Researcher: How does a small helical binder grip a surface where greasy side chains lie among acidic ones, when burying the first risks stripping water from the second? The target is a putative glycerol-3-phosphate cytidylyltransferase.

Target sequence: MKIGITFGVFDLLHAGHIMMLEEAKRNCDYLIVGLNTDPSEVFPEKNKPTQTIVERYIQLEGCRYVDEIVPYTSEQDLADIIQGMPIDIRIIGEEYRDKDFTGRQYCVDKGIEIYYNKRTHRFSSSGLRKVVAEKESDK

Starting binder: MSYAERAEEKMERSLELFERFFERRLRSSSSSGGGDDNTRRFFARMFPRQISLFEDLIEELEEMEEEEEQ

Modelled complex:
């Protein structure tokens, strides 16, 4: 059984998130999602999620590609999950290919595969927010 | 079954996965004494933290369900 993991906030769950999770699930037999409780608690410059942790949990639990959800808050929590579970593959966005990120070296050192999700679709939370704002201003 | 009850079952499954991996690492590191100490220290710190995060999530789900049921 190949165990994969991906991490994120999954705020305002949209088609782009689902396509990314479907791509992740194609690379493993069991997909664990690390769900960030609130990135603004660790990085004050980041926005607090629009949805509560409960809303984001329920949305992910309803996604057929997600087999397990594990909460985390800090970058240390993220590193601990990677080291404390029998992970075979780490799935992360393509934009991180040329960046350092938490747990990267551990994955390299332990032979955990790193798969970079593609972002070739037009769906995004920012795009959704813009469309909503435009429709509200047209009222 | 409520969302809180399902989340509790998932927490139990997740902790079982962590525990089985802990046991596996102890067996593989038994030929290296330093590895055993590091493995034990890591999981001794990690388990309580993960349990706390799961308990917070379950509590929030229970609060939501109590508000819905009123």
């Amino acid at each position: 059984m190949k165990i994969g993991i991906t991490f994120g906030v999954f705020d305002l769950l949209h088609a782009g998130h689902i396509m990314m999770l479907e791509e992740a699930k194609r690379n493993c037999d069991y997909l664990i999602v690390g769900l960030n409780t609130d990135p603004s608690e660790v990085f004050p410059e980041k926005n607090k999620p629009t949805q509560t942790i409960v809303e984001r949990y329920i949305q992910l639990e309803g996604c057929r590609y997600v087999d397990e959800i594990v909460p985390y808050t800090s970058e240390q929590d993220l590193a601990d999950i990677i080291q404390g579970m029998p992970i075979d593959i780490r799935i992360i966005g393509e934009e991180y290919r040329d960046k350092d990120f938490t747990g990267r070296q551990y994955c390299v050192d332990k032979g955990i595969e790193i798969y970079y999700n593609k972002r070739t679709h037009r769906f995004s939370s920012s795009g959704l927010r813009k469309v909503v704002a435009e429709k509200e201003s047209d009222k | 079954m409520s969302y809180a009850e399902r989340a509790e079952e998932k927490m139990e499954r997740s902790l079982e996965l962590f525990e089985r991996f802990f046991e596996r690492r102890l067996r593989s590191s038994s030929s290296s004494g330093g590895g055993d100490d590091n493995t034990r220290r890591f999981f001794a710190r990690m388990f309580p933290r993960q349990i706390s995060l799961f308990e917070d999530l379950i509590e929030e789900l229970e609060e939501m369900e109590e508000e819905e049921e009123q």

Modeller: The binder lays two helices across a patch of target helices, strands and loops. All structures and effects on binding here are computed, not measured. Each step is made on the running best and compared with it.

Researcher: What does Leu61Pro do, in the binder's second helix?

Modeller: Predicted binding is greatly reduced, and no reliable pose emerges. Leucine rests against target Val54, Tyr57 and Ile58. Proline has less reach and lacks the backbone NH a helix needs, so both packing and helix probably suffer.

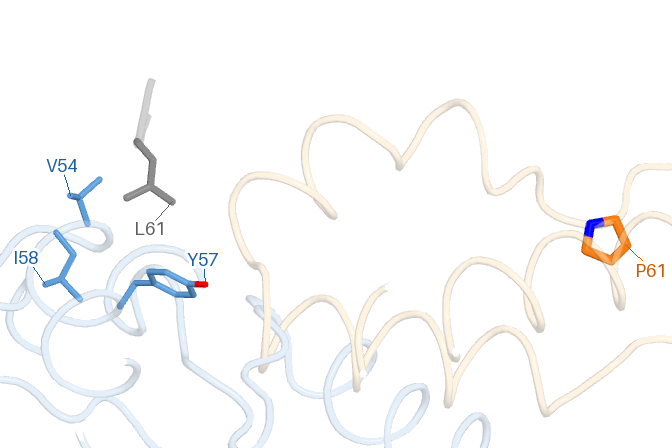
Leu61Pro overlaid near target Val54, Tyr57 and Ile58, with the old side chain gray, the new orange and target residues blue. These views use one predicted model apiece and draw its polar contacts as dashes; only those that persist from model to model count as bonds in the text.

Researcher: And Phe42Ser with Arg45Gln, in the same helix?

Modeller: The pair reduces predicted binding. Phe42 covers target Asp80, Gln83 and Gly84, whereas serine offers only a hydrogen bond to Gln83. Arg45's salt bridge to Asp80 becomes a glancing touch. Either loss could be responsible.

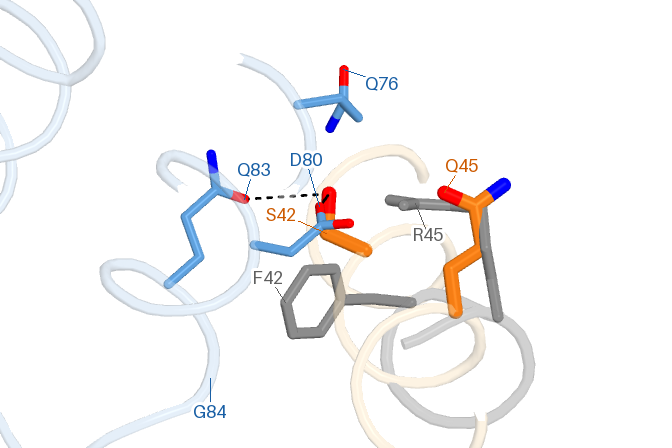
Phe42Ser and Arg45Gln with target Asp80, Gln83 and Gly84.

Researcher: What about Arg49Tyr, a turn further along?

Modeller: Predicted binding is sharply reduced, with no dependable pose. Arginine forms a salt bridge with target Asp77, which neutral tyrosine cannot reproduce.

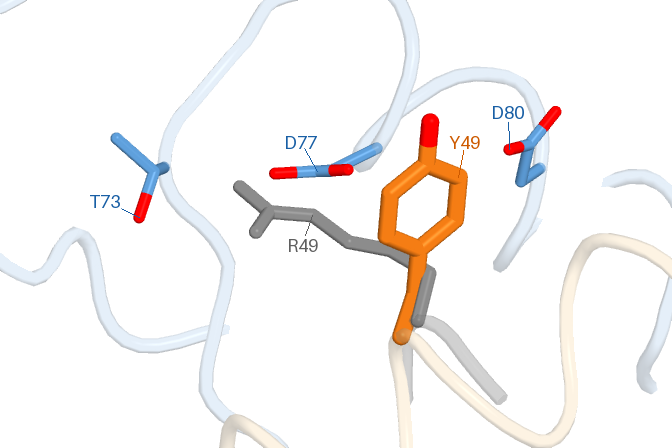
Arg49Tyr overlaid near target Thr73, Asp77 and Asp80.

Researcher: How does Arg49Phe fare alongside Leu17Met, in the first helix?

Modeller: Again predicted binding is greatly reduced and the pose uncertain. Leu17 normally lies against target Met85, and its change may contribute. Still, both aromatic replacements at binder position 49 remove the charge facing target Asp77, suggesting that this pairing matters.

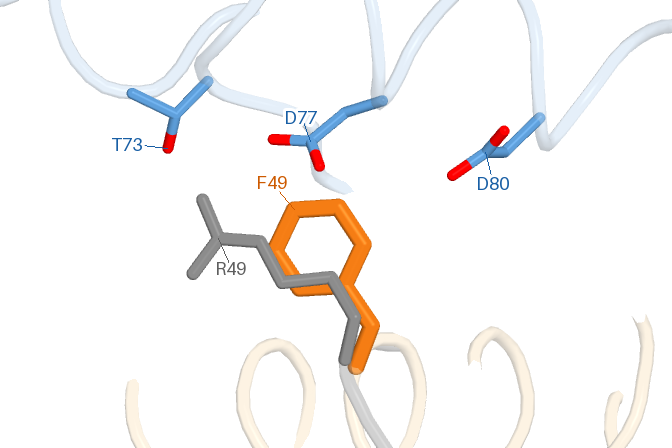
Arg49Phe overlaid near target Thr73, Asp77 and Asp80.

Researcher: What happens with Ser14Gln, in the first helix?

Modeller: It reduces predicted binding. Glutamine keeps serine's hydrogen bond to target Glu68, packs against that residue and reaches the backbone of Ile69. However, binder Leu17 loses target Met85, so the longer side chain may gain polar contacts at the expense of nearby packing.

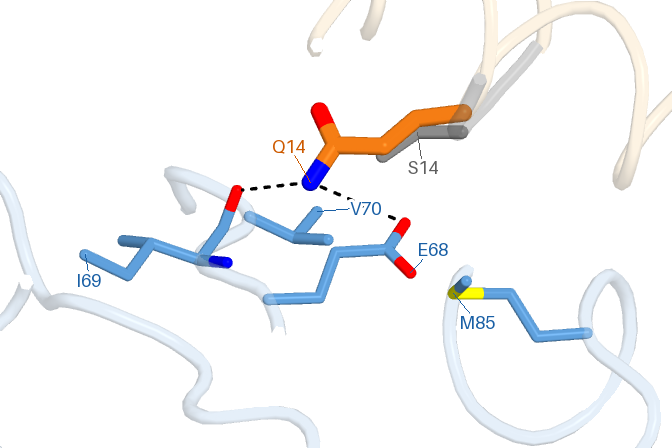
Ser14Gln with target Glu68, Ile69, Val70 and Met85.

Researcher: And Arg24Gln, toward that helix's end?

Modeller: Predicted binding is reduced. Both side chains only graze target Pro86, so local contacts don't explain it. Elsewhere the helix trades partners, with binder Leu17 moving from target Met85 to Tyr30 and binder Ala7 leaving target Tyr57.

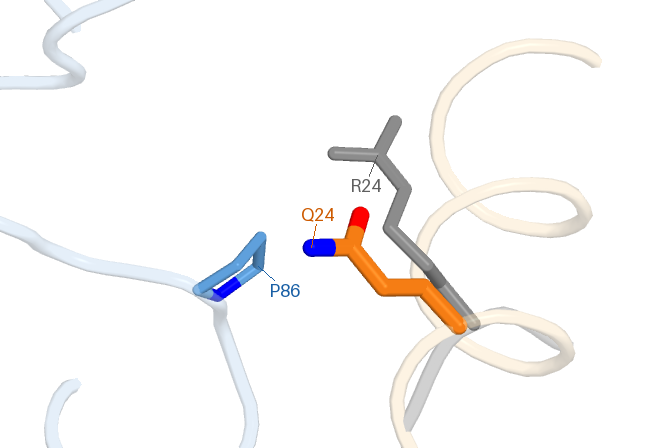
Arg24Gln overlaid beside target Pro86.

Researcher: What of Arg6Pro, near the binder's beginning?

Modeller: A large reduction in predicted binding follows, and the binder finds no convincing placement. Arg6 has no steady target contact in this design, so the likelier cause is proline disrupting the first helix.

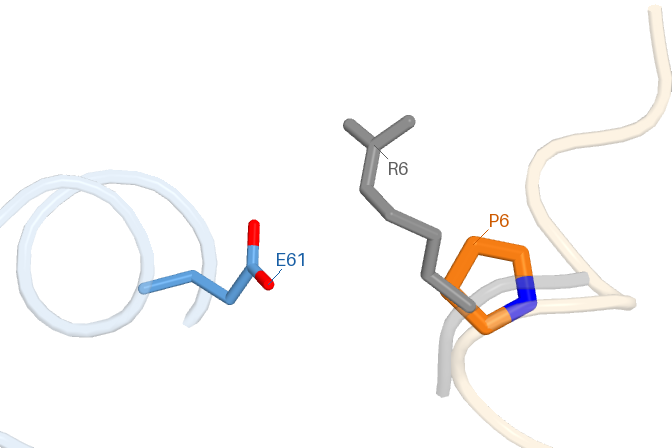
Arg6Pro overlaid near target Glu61.

Researcher: How about Phe42Asn with Arg45Leu?

Modeller: Together they reduce predicted binding. Neither new residue holds a steady contact, so the ring's packing and the salt bridge to target Asp80 both disappear. Binder Phe43 also leaves target Gly84, and binder Met46 leaves Asp80. Positions 42 and 45 again change together, so their shares remain unknown.

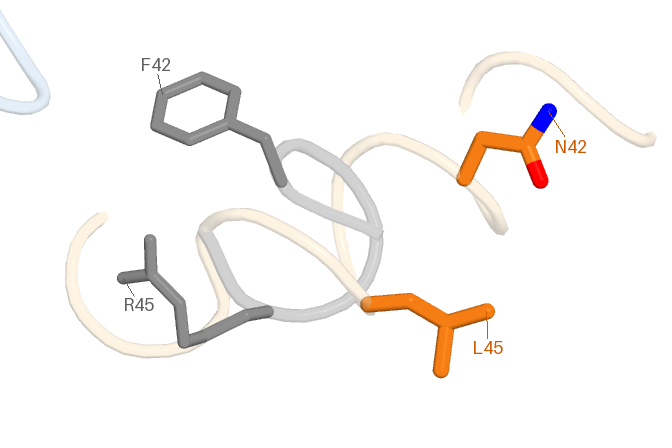
Phe42Asn and Arg45Leu overlaid, with no target residue close enough to draw.

Researcher: What does Gln50Ile do, in the middle of the second helix?

Modeller: Predicted binding is improved, making this the running best. Both residues pack against target Ile81. The partner is the same, but a hydrocarbon presumably suits it better than an amide, which gives up water without gaining a hydrogen bond from that side chain.

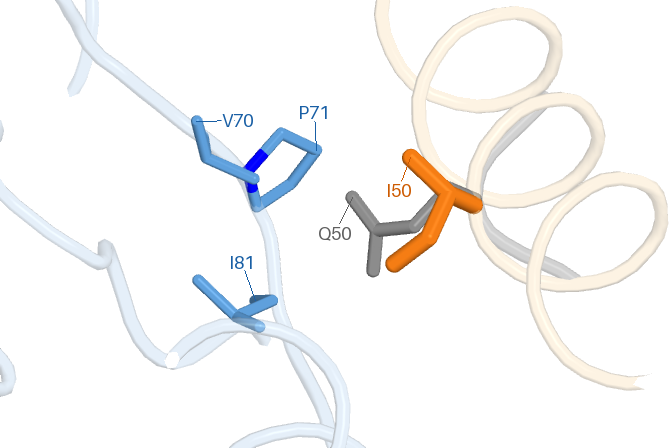
Gln50Ile with target Val70, Pro71 and Ile81.

Researcher: And Glu60Phe, further down that helix?

Modeller: Predicted binding is greatly reduced. Glutamate just brushes target Ile53 and Val54, while the ring settles on Val54 and Ile58. The pose shifts, and binder Ala7 loses target Tyr57 as binder Leu17 loses target Met85 and Pro86. Accommodating the ring seems to disturb the wider fit.

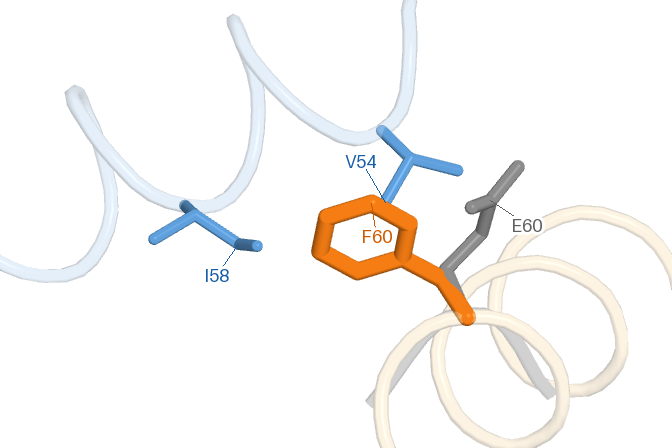
Glu60Phe overlaid near target Val54 and Ile58.

Researcher: What about Met64Phe, a turn later?

Modeller: This improves predicted binding and joins Ile50 in the running best. Methionine touches target Val54 and Ile58; phenylalanine here rests on Val54, and binder Leu61 loses Ile58. A broad, rigid ring may cover this hydrophobic spot better, though the contacts alone don't explain the gain.

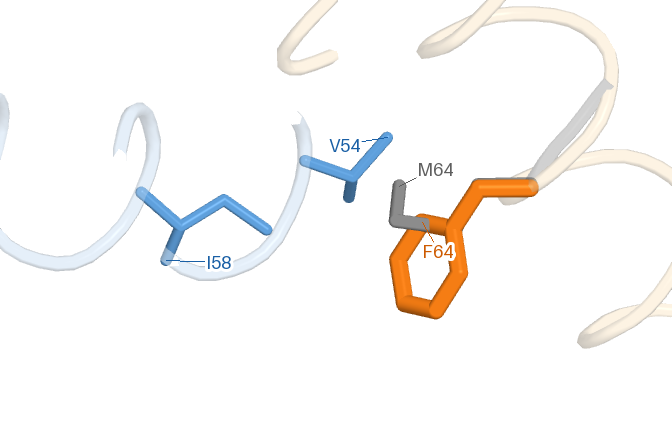
Met64Phe with target Val54 and Ile58.

Researcher: How do Lys10Arg and Phe43Tyr fare, one in each helix?

Modeller: Predicted binding is improved, and both enter the running best. Arginine retains lysine's packing on target Tyr57, Glu68 and Ile69, adding a hydrogen bond to Tyr57 and salt bridges to Glu61 and Glu68. Its wide guanidinium group can serve several partners. Binder Tyr43 keeps a ring on target Gly84 and adds a hydrogen bond to its backbone. Either change, or both, could account for the gain.

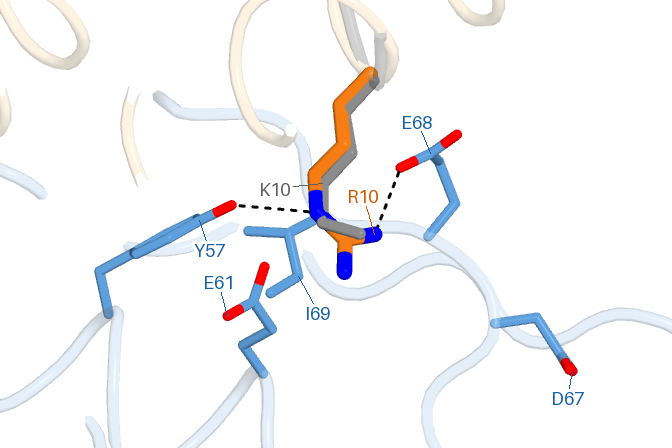
Lys10Arg with target Tyr57, Glu61, Glu68 and Ile69.

Researcher: What does Tyr3Phe do, at the start of the first helix?

Modeller: Predicted binding is essentially unchanged, so tyrosine stays. Either ring lies against target Ile58 and Glu61, which suggests the hydroxyl contributes little.

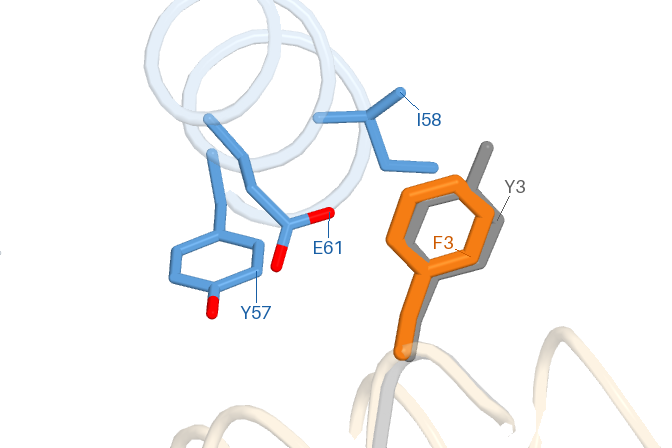
Tyr3Phe with target Tyr57, Ile58 and Glu61.

Researcher: And Arg13Tyr, midway along that helix?

Modeller: It reduces predicted binding. Arginine's salt bridge to target Glu68 gives way to packing on target Tyr30. Binder Arg10 and Ser14 gain hydrogen bonds, but these apparently don't repay the lost charge pair.

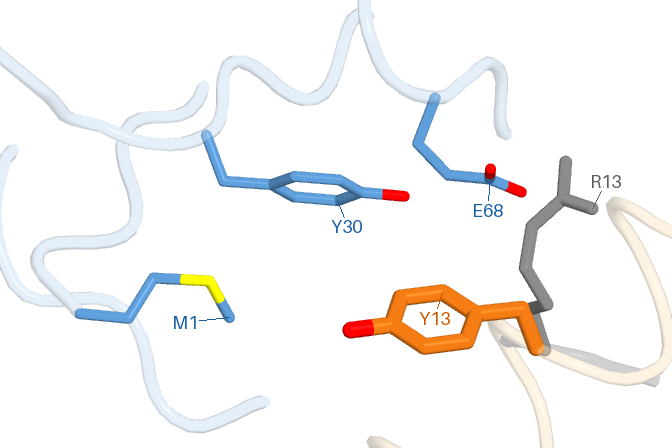
Arg13Tyr with target Met1, Tyr30 and Glu68.

Researcher: What comes of Leu17Ile with Leu53Lys?

Modeller: Predicted binding is about the same, and neither is kept. Binder Ile17 stays on target Met85 and adds Pro86. Binder Lys53 keeps target Pro71 but exchanges leucine's contacts with Tyr72 and Asp77 for packing and a hydrogen bond at Thr73. Both changes may be tolerated, or their effects may cancel.

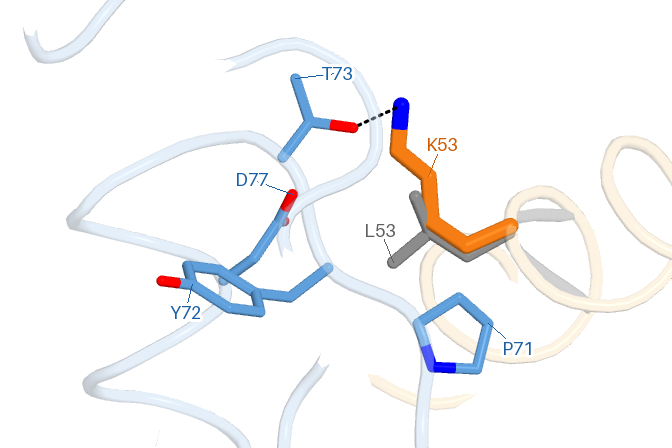
Leu53Lys with target Pro71, Tyr72, Thr73 and Asp77.

Researcher: How about Arg6Lys?

Modeller: It leaves predicted binding effectively unchanged, so arginine remains. In the running best, Arg6 now packs against target Glu61 and forms a salt bridge with it. Lysine keeps only the packing. That bridge seems dispensable, perhaps because binder Arg10 also pairs with Glu61.

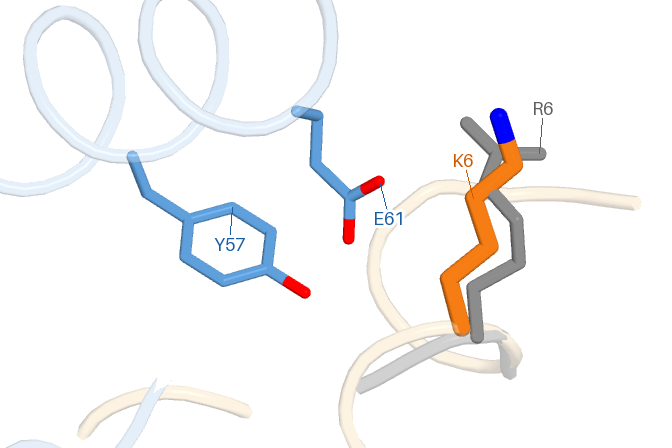
Arg6Lys with target Tyr57 and Glu61.

Researcher: And Phe21Met, in the first helix?

Modeller: There is no appreciable change in predicted binding, and phenylalanine stays. Both cover target Gly84, Met85 and Pro86, so this loop seems to need hydrophobic bulk here, aromatic or otherwise.

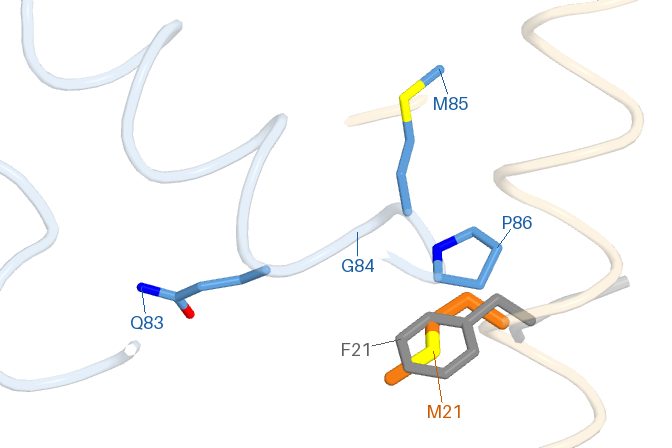
Phe21Met with target Gly84, Met85 and Pro86.

Researcher: What about Tyr3Val with Leu57Phe?

Modeller: Predicted binding is strongly reduced. Binder Val3 keeps target Ile58 but swaps Glu61 for Tyr57. Binder Phe57 retains leucine's partners, target Tyr57 and Pro71, and adds Ile53. Losing one ring could leave a gap, and adding the other could crowd the interface, but the contacts don't settle which matters.

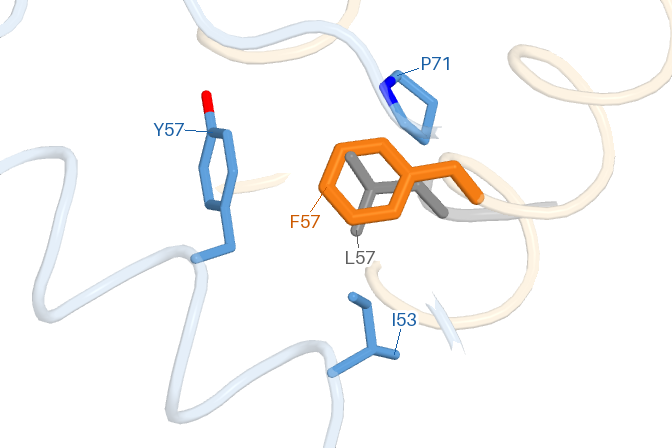
Leu57Phe with target Ile53, Tyr57 and Pro71.

Researcher: Which design comes out best overall?

Modeller: The one carrying Lys10Arg, Phe43Tyr, Gln50Ile and Met64Phe. Its predicted binding is greatly improved over the start, and its interface is modelled with confidence.

Final binder: MSYAERAEERMERSLELFERFFERRLRSSSSSGGGDDNTRRFYARMFPRIISLFEDLIEELEEFEEEEEQ

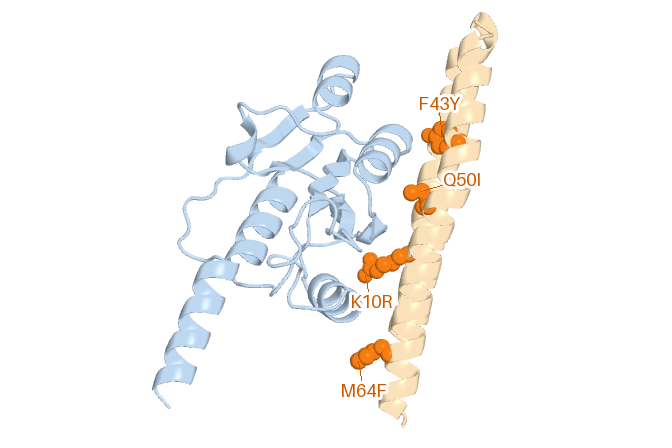
The final complex, with the target pale blue, the binder pale orange and side chains that differ from the start as orange spheres.

Researcher: So what does this target want from a binder?

Modeller: The predictions favor hydrophobic packing flanked by positive charges. Binder Ile50 suits target Ile81, while binder Leu61 and Phe64 cover the helix around target Val54. Binder Phe54 and Leu57 rest by target Pro71. The stretch around target Gly84 and Met85 takes binder Leu17, Phe18, Phe42 and Tyr43, plus phenylalanine or methionine at position 21. Position 3 accepts tyrosine or phenylalanine.

For the acids, the predictions favor binder Arg49 facing target Asp77 and binder Arg13 facing target Glu68. With less certainty, because their changes come in pairs, they also favor binder Arg10 between target Glu61 and Glu68, and binder Arg45 at target Asp80.

They disfavor proline within the helices, aromatic rings in place of Arg13 or Arg49, phenylalanine at position 60, and glutamine at 14 or 24. In these models, an added contact is no guarantee of improvement, especially when neighboring packing is lost.